How does a binder grip a surface where lysines, charged at the tip but greasy along the stem, lie among exposed hydrophobic side chains and backbone groups that need hydrogen-bond partners? That is the problem facing a nanobody directed at this SCP2 domain-containing protein from diatoms (Bacillariophyta). All structures and binding effects described here are predicted by computation, and none is measured.

Target sequence: MSSTSEVFAAMSEAVAGNGGKSLQRKFKQGKVVFTINGDNVYSLDLSSPTDCKVAEGDIFDGKADLQVLCTEEVMGKMINKEIQPQQAFMKGMLKIKGKMNLAMKLTAVLAATRKKLPTSKL

Starting nanobody: QLQLVESGGGLVQPGGSLRLSCEASGFTISDDVNYWYRQAPGKQRELVAFINSPDEKLYADSVKGRFTISRDNAKNTVYLQMNSLRPEDTAIYYCVTTKFRRYGHRDYWGKGTPVTVSS

This is the structural model for those sequences.
């Protein structure tokens, strides 16, 4: 299983350059905050026209379009396609605050992130 | 301290109605995200209803049109109105509140209230 820091480093690579532009087309408002294991917070910003990024902490000061909570284990399972985000949500393994249509697009972000992880971490 | 207490469960005949209540103590539920989950014997826990705001509610397909989630901030309480009950609605129903905090988050789970729909 990839650690939380490895997952978000891979996500940062996934949204760099053309990867970010592809993901932006799927998200009209792309400010996302992930909270892993209750206290490990990362921001994903797909709203910039030129620079999509991942950063530690909540860079939106509580004003993200989507907030997502899960454990490191659940994040790993979603990355590895062991469970779909929609299934995790229905089972209570994934908690969400924000617009549900944005939440349904998490699959695209996770798929892009998976492509940046070494096979030995999958 | 900080807890959620469900009430309103019980035995009811098919076609009947129950109203579940979930009262928060030790914290205020306004602006929080609230869920109702249920778990039948031998089955996995499943989402029943979700409320983020009065305009943002979601229901499992199996309960759409029969169940209504609502929130009364003055009473610090979340409700689940269950109408047209069926035997397959038999389960323990859990109230969950998720508080998203700048420094992290916390899930609060009630202990559950049993609902039995049976002749």
């Amino acid at each position: 299983m990839s650690s939380t820091s490895e997952v978000f480093a891979a996500m940062s690579e996934a949204v760099a350059g053309n990867g970010g532009k592809s993901l932006q087309r799927k998200f009209k408002q792309g400010k996302v905050v992930f909270t892993i294991n209750g206290d490990n917070v990362y921001s994903l910003d797909l709203s910039s026209p030129t620079d999509c990024k991942v950063a530690e902490g909540d860079i939106f000061d509580g004003k993200a379009d989507l907030q997502v909570l899960c454990t490191e284990e659940v994040m790993g399972k979603m990355i590895n396609k062991e469970i779909q985000p929609q299934q995790a949500f229905m089972k209570g393994m994934l908690k969400i605050k924000g617009k549900m249509n944005l939440a349904m697009k998490l699959t695209a972000v996770l798929a892009a992130t998976r492509k940046k992880l070494p096979t030995s971490k999958l | 301290q900080l807890q959620l207490v469900e009430s309103g469960g019980g035995l009811v005949q098919p076609g009947g109605s129950l109203r579940l209540s979930c009262e928060a103590s030790g914290f205020t539920i306004s602006d929080d995200v609230n869920y109702w989950y249920r778990q039948a014997p031998g089955k996995q826990r499943e989402l029943v209803a979700f409320i983020n705001s009065p305009d943002e509610k979601l229901y499992a397909d199996s309960v759409k049109g029969r169940f209504t989630i609502s929130r009364d901030n003055a009473k610090n309480t979340v409700y689940l109105q269950m109408n047209s009950l069926r035997p397959e609605d038999t389960a323990i129903y859990y109230c969950v509140t998720t508080k998203f905090r700048r420094y992290g988050h916390r899930d609060y789970w009630g202990k559950g209230t049993p609902v039995t729909v049976s002749s």

Numbering runs sequentially along each chain rather than following an antibody scheme. In the starting model, the nanobody's third binding loop, CDR3, lies against target strands carrying Gln67, Leu69 and Lys95 to Lys97. CDR2 and the nearby framework meet the target's helical residues Phe89, Met90 and Met100, while CDR1 also reaches Lys95 to Lys97. Each variant is compared with the parent sequence, meaning the best design up to that point.

Q: What does F100T do in CDR3?

A: It is predicted to be damaging and is not kept. The binder's Phe100 rests against target Gln67, Leu69, Lys95, Ile96 and Lys97, whereas the threonine variant cannot be placed reliably on the target. A small, polar side chain probably cannot cover the leucine and lysine stems as the ring does.

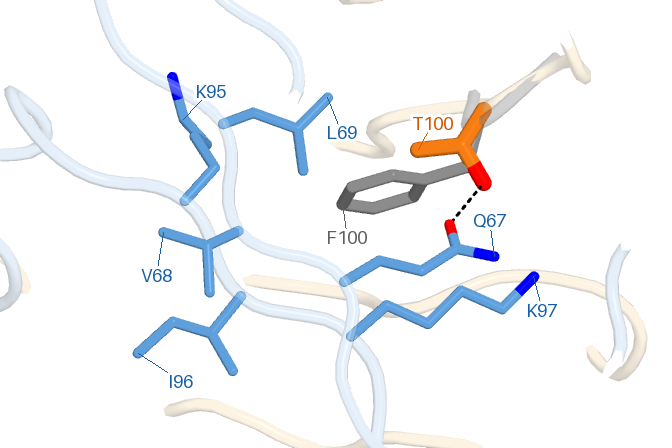
F100T, with the old side chain in gray, the new one in orange, and target residues including Leu69, Lys95 and Lys97 in blue. These views use one predicted model apiece and draw its polar contacts as dashes; some don't hold up in repeat predictions, and the text doesn't count them.

Q: How do F100W and R102S fare together in CDR3?

A: This variant is less likely to bind, by the model, so the parent sequence stands. No dependable binding arrangement emerges. Tryptophan may fit the Phe100 site poorly, and serine cannot reproduce the salt bridge from binder Arg102 to target Asp61, but this pairing cannot separate the two effects.

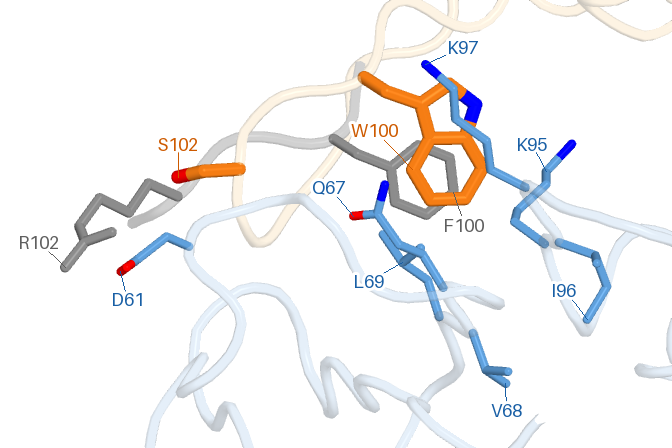
F100W and R102S beside target Asp61, Gln67 to Leu69 and Lys95 to Lys97.

Q: What follows from F50N with N52D in CDR2?

A: The pair is predicted to be tolerated, without a gain, and is set aside. Binder Phe50 covers target Phe89 and Met100, while Asn50 only grazes Phe89. Meanwhile, Asp52 turns the faint contacts of Asn52 into a salt bridge with target Lys97 and a hydrogen bond to the Gly98 backbone. The polar gains may offset the lost packing.

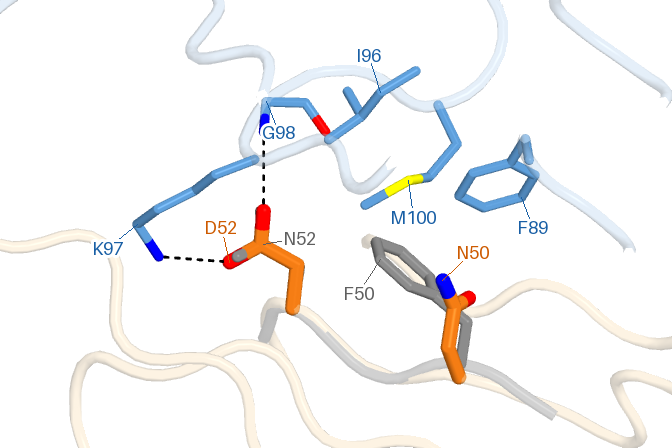
F50N and N52D with target Phe89, Lys97, Gly98 and Met100.

Q: What about P54L in CDR2 with G104S in CDR3?

A: The combination is predicted to be strongly advantageous and becomes the parent sequence. Pro54 has no lasting contact, but Leu54 leans on target Lys99. Gly104 skims target Thr35, Gly38 and Asp39, and Ser104 only skims Leu69.

The wider interface shifts too. Binder Arg102 gains a salt bridge to target Asp58, and binder Tyr103 settles against target Val41 and Asp58. In CDR1, Asp31 loses its backbone hydrogen bond to target Lys97, while Val33 and Tyr35 lose their packing against Lys97 and Lys95, respectively. Replacing proline and glycine changes which backbone shapes are accessible and may reseat the loops, though neither substitution can be credited alone.

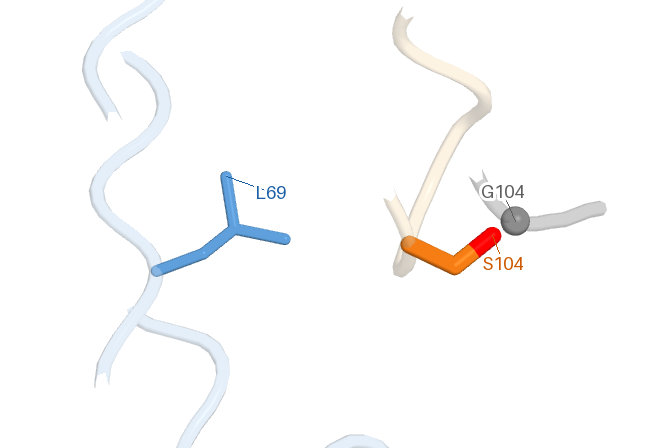
G104S near target Leu69, with the old binder superimposed on the new pose.

Q: How does CDR2 respond to N52F?

A: By the model, the variant is far less likely to bind, and it is dropped. In the parent sequence, Asn52 now hydrogen-bonds to the backbone of target Gly98. Phenylalanine gives that up and lies against target Phe89 and Met100. A compact polar partner for this target loop seems to matter more than added hydrophobic contact.

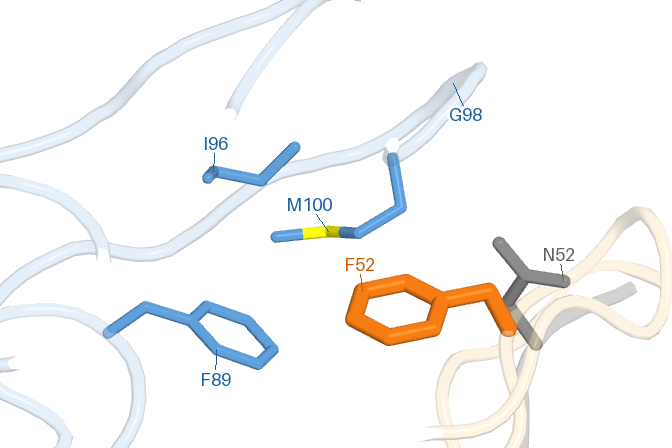
N52F among target Phe89, Ile96, Gly98 and Met100.

Q: What happens with Y35K in CDR1 and D107S in CDR3?

A: They are predicted to be severely damaging, and neither is retained. Binder Tyr35 only brushes target Phe89 and Lys95, but binder Asp107 forms a salt bridge with Lys95. The variant finds no convincing placement. Removing an acid and adding a positive charge near that lysine plausibly turns attraction into repulsion, although each substitution's share is unknown.

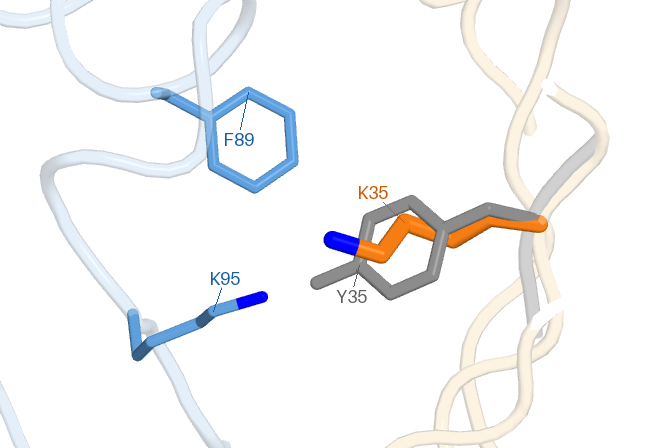
Y35K near target Phe89 and Lys95, with the variant superimposed on the earlier design's pose.

Q: What is the effect of H105Y in CDR3?

A: It is predicted to be advantageous and joins the parent sequence. Both histidine and tyrosine sit against target Leu69 and Lys95, and binder Tyr103 gains a hydrogen bond to target Asp58. The larger ring may cover the leucine and the lysine stem more fully, or help position the loop.

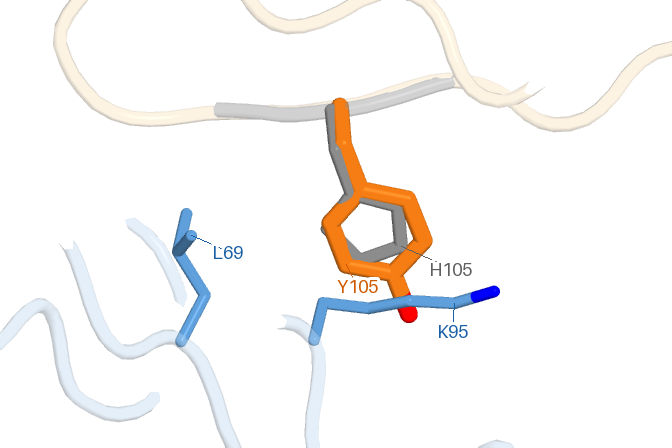
H105Y beside target Leu69 and Lys95.

Q: How does L58V fare in CDR2?

A: Predicted binding is about the same, so leucine stays. Either side chain reaches target Phe89, suggesting that a shorter hydrophobic group suffices. A hydrogen bond from binder Thr98 to target Lys95 disappears without evident cost.

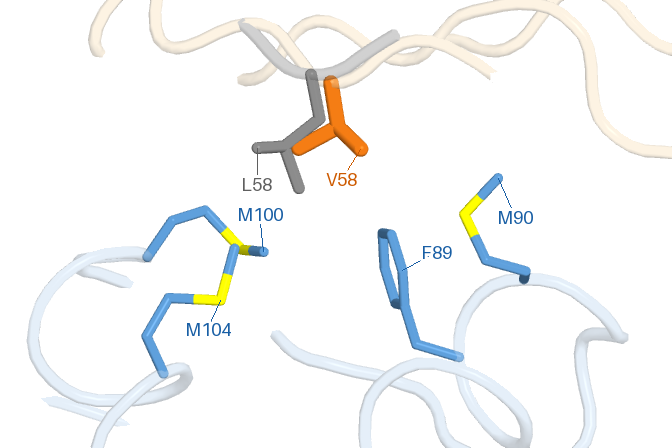
L58V with target Phe89, Met90, Met100 and Met104.

Q: What comes of R102K in CDR3?

A: The substitution is predicted to be tolerated but is not adopted. Arg102 forms salt bridges with target Asp58 and Asp61, whereas Lys102 makes a backbone hydrogen bond to target Gln67. Binder Glu56 also stops resting on target Lys99. The bridges may contribute little overall, as is common when water competes for charged groups.

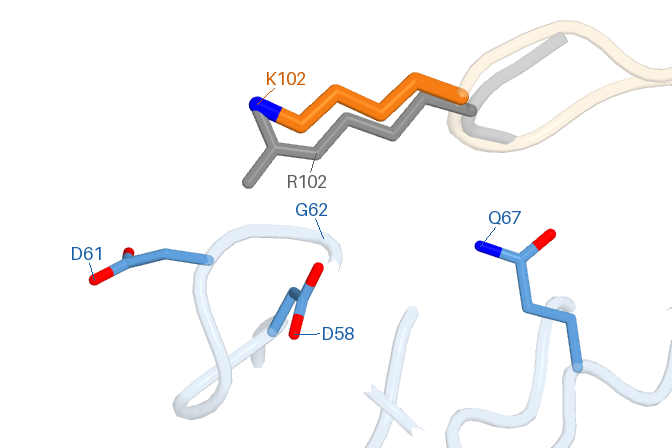
R102K near target Asp58, Asp61, Gly62 and Gln67.

Q: And F100W combined with D107E, both in CDR3?

A: The model makes this variant less likely to bind, and it is discarded. Trp100 keeps the target partners of Phe100 and adds Gln67, while Glu107 preserves the salt bridge to target Lys95. Elsewhere, binder Thr98 and Tyr103 lose their hydrogen bonds, and binder Glu56 its packing against target Lys99. The larger side chains may nudge the loop out of place, but either could be responsible.

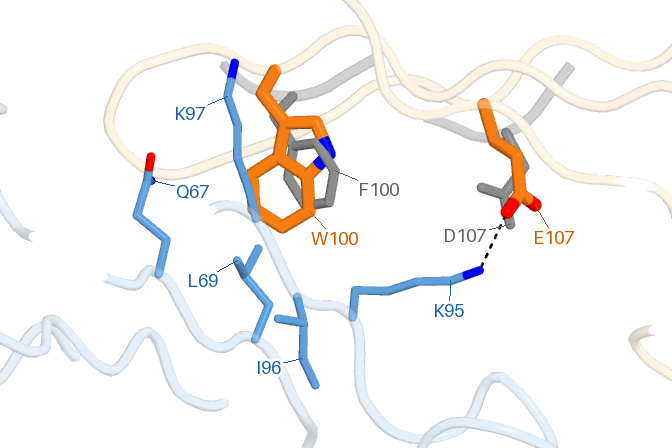
F100W and D107E with target Gln67, Leu69 and Lys95 to Lys97.

Q: What do R101E and Y103I do in CDR3?

A: Together they leave predicted binding essentially level, and the parent sequence is unchanged. Glu101 makes a backbone hydrogen bond to target Gln67, which Arg101 hardly reaches. Ile103 retains the tyrosine's packing against target Val41, loses its contacts with Asp58 and adds a backbone hydrogen bond to target Thr35. These exchanges appear to balance.

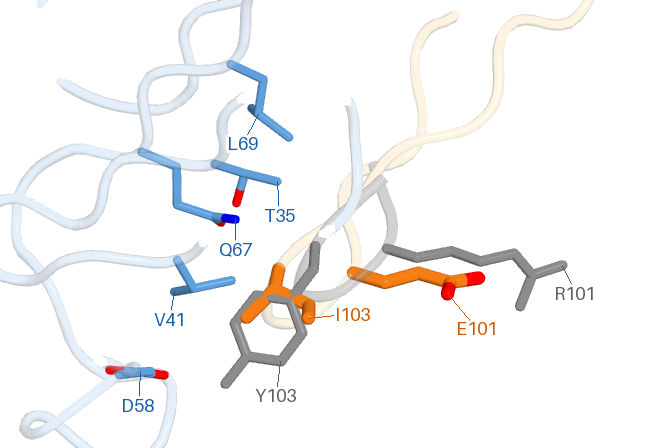
R101E and Y103I among target Thr35, Val41, Asp58 and Gln67.

Q: How does CDR3 respond to R102A?

A: Alanine is predicted to be tolerated, though arginine remains in the parent sequence. The salt bridges to target Asp58 and Asp61 give way to a glancing contact with Gln67, and binder Tyr103 gains packing against target Val33. Together with R102K, this suggests that the charge pairs here are dispensable.

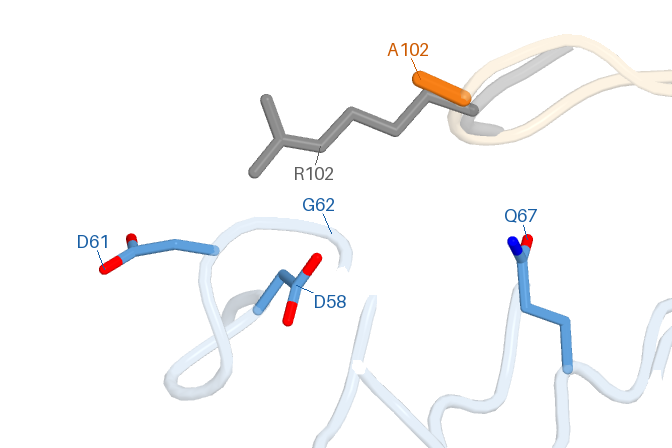
R102A near target Asp58, Asp61, Gly62 and Gln67.

Q: What results from Y35L in CDR1 with S104D in CDR3?

A: The variant is about as likely to bind, by the model, and is not carried forward. Leu35 loses the tyrosine's light touch on target Phe89 and Lys95, while Asp104, like serine, merely brushes target Leu69. Binder Arg101 gains a backbone hydrogen bond to target Gln67. Binder Glu56, Thr98 and Tyr103 lose the same contacts as with F100W and D107E, so those losses alone probably do not explain that earlier setback.

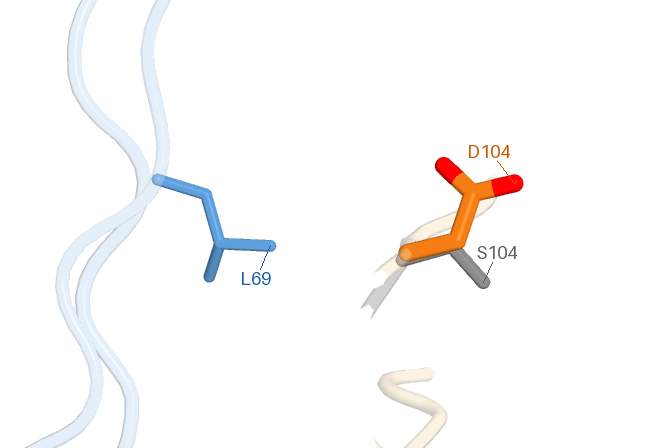
S104D beside target Leu69.

Q: What about I29V in CDR1 with E56D in CDR2?

A: This pair is predicted to be neutral and is left aside. Neither residue at binder position 29 makes a persistent target contact. Asp56 keeps the glutamate's packing and hydrogen bond at target Met100 but no longer lies against Lys99, and binder Leu54 gains contact with target Gly98. The shorter acid seems sufficient to reach the Met100 backbone.

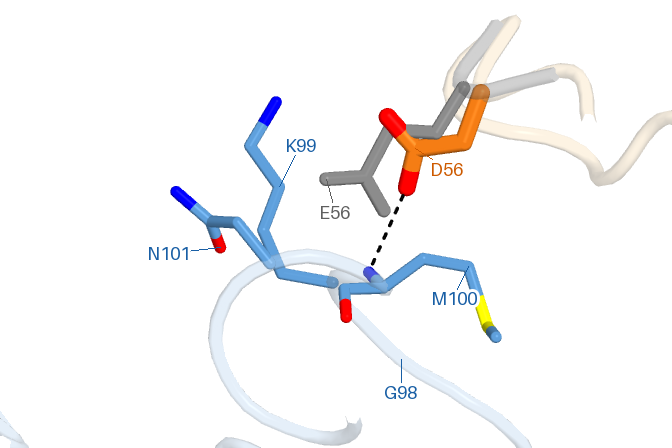
E56D with target Gly98, Lys99, Met100 and Asn101.

Q: How does E56D fare alongside L58I in CDR2?

A: Predicted binding shows no clear change, so the parent sequence holds. Asp56 again keeps target Met100 and releases Lys99, and binder Leu54 again reaches Gly98. Ile58 contacts target Met100 as well as the leucine's partner, Phe89. Position 58 appears to accept several branched hydrophobic shapes.

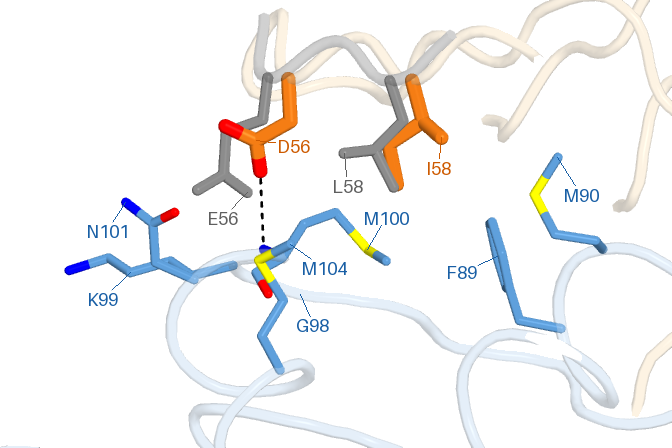
E56D and L58I near target Phe89, Gly98, Lys99 and Met100.

Q: What happens when V33N in CDR1 accompanies E56D?

A: This variant is more likely to bind, by the model, and becomes the parent sequence. Binder Val33 scarcely meets target Ile96, whereas Asn33 hydrogen-bonds to its backbone. Asp56 retains the glutamate's contacts with target Lys99 and Met100 and adds a salt bridge to Lys99, while binder Leu54 picks up Gly98. The neutral results of the other E56D pairs point toward Asn33, whose amide suits an exposed strand backbone. However, V33N is not tested alone, and the new salt bridge may contribute.

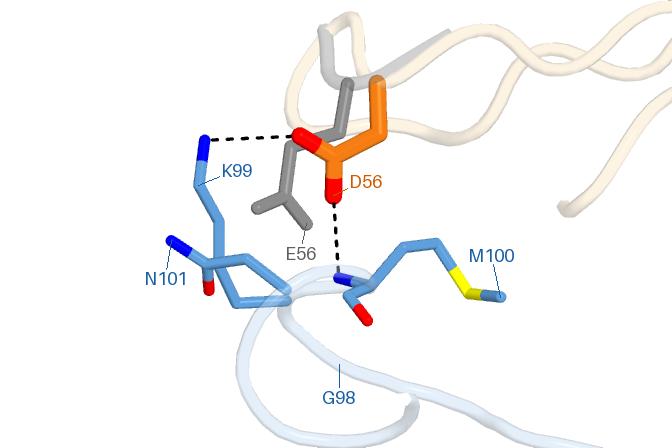
E56D beside target Gly98, Lys99, Met100 and Asn101.

Q: What does F100D do in CDR3?

A: It is predicted to be highly damaging, and phenylalanine stays. Phe100 spans target Leu69, Lys95, Ile96 and Lys97, but Asp100 rests only on Lys97. Binder Arg101 and Ser104 gain backbone hydrogen bonds to that lysine, while binder Thr98 loses its bond to Lys95. As with threonine, lost hydrophobic coverage is the likely cause, and the neighboring positive charges apparently cannot make up for it.

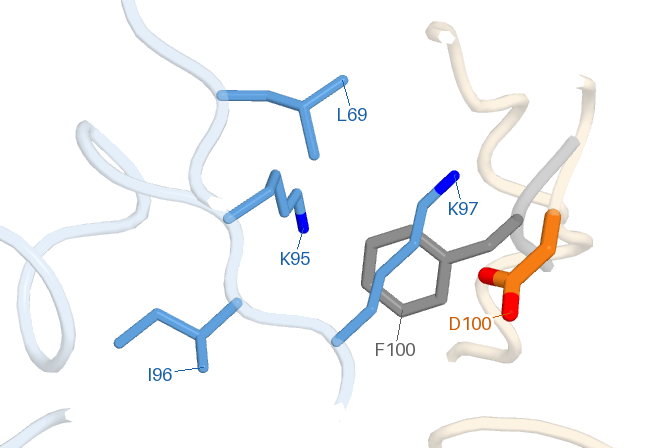
F100D with target Leu69, Lys95, Ile96 and Lys97.

The best design overall carries V33N, P54L, E56D, G104S and H105Y. By the model, it is far more likely to bind than the starting nanobody, and its interface is predicted with confidence.

Final nanobody: QLQLVESGGGLVQPGGSLRLSCEASGFTISDDNNYWYRQAPGKQRELVAFINSLDDKLYADSVKGRFTISRDNAKNTVYLQMNSLRPEDTAIYYCVTTKFRRYSYRDYWGKGTPVTVSS

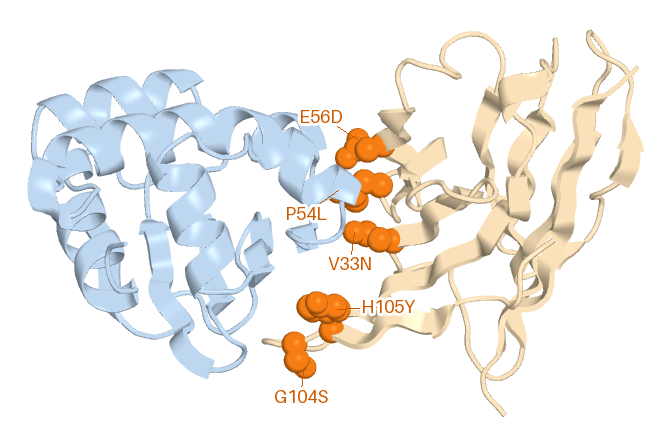
The final complex, with the target in pale blue, the binder in pale orange, and side chains that differ from the start as orange spheres.

Against this target, the predictions favor aromatic cover over Leu69 and the adjacent lysine stems, supplied by binder Phe100 and Tyr105, with binder Asp107 pairing with the charge of target Lys95. They also favor compact polar side chains that meet the target's backbone: binder Asn33 at Ile96, Asn52 at Gly98 and Asp56 at Met100. Binder Leu54, lying against target Gly98 and Lys99, is favored jointly with Ser104, just as Asn33 is with Asp56. Hydrophobic binder residues Leu47, Phe50 and Leu58 cover the target's Phe89, Met90 and Met100 patch. There is latitude at binder position 58, and at 102 despite its salt bridges.

The predictions argue against a small polar or acidic residue at binder position 100 and a bulky hydrophobic ring at 52. On evidence from paired substitutions only, they also discourage tryptophan at 100, and removing the acid at 107 while placing a lysine at 35.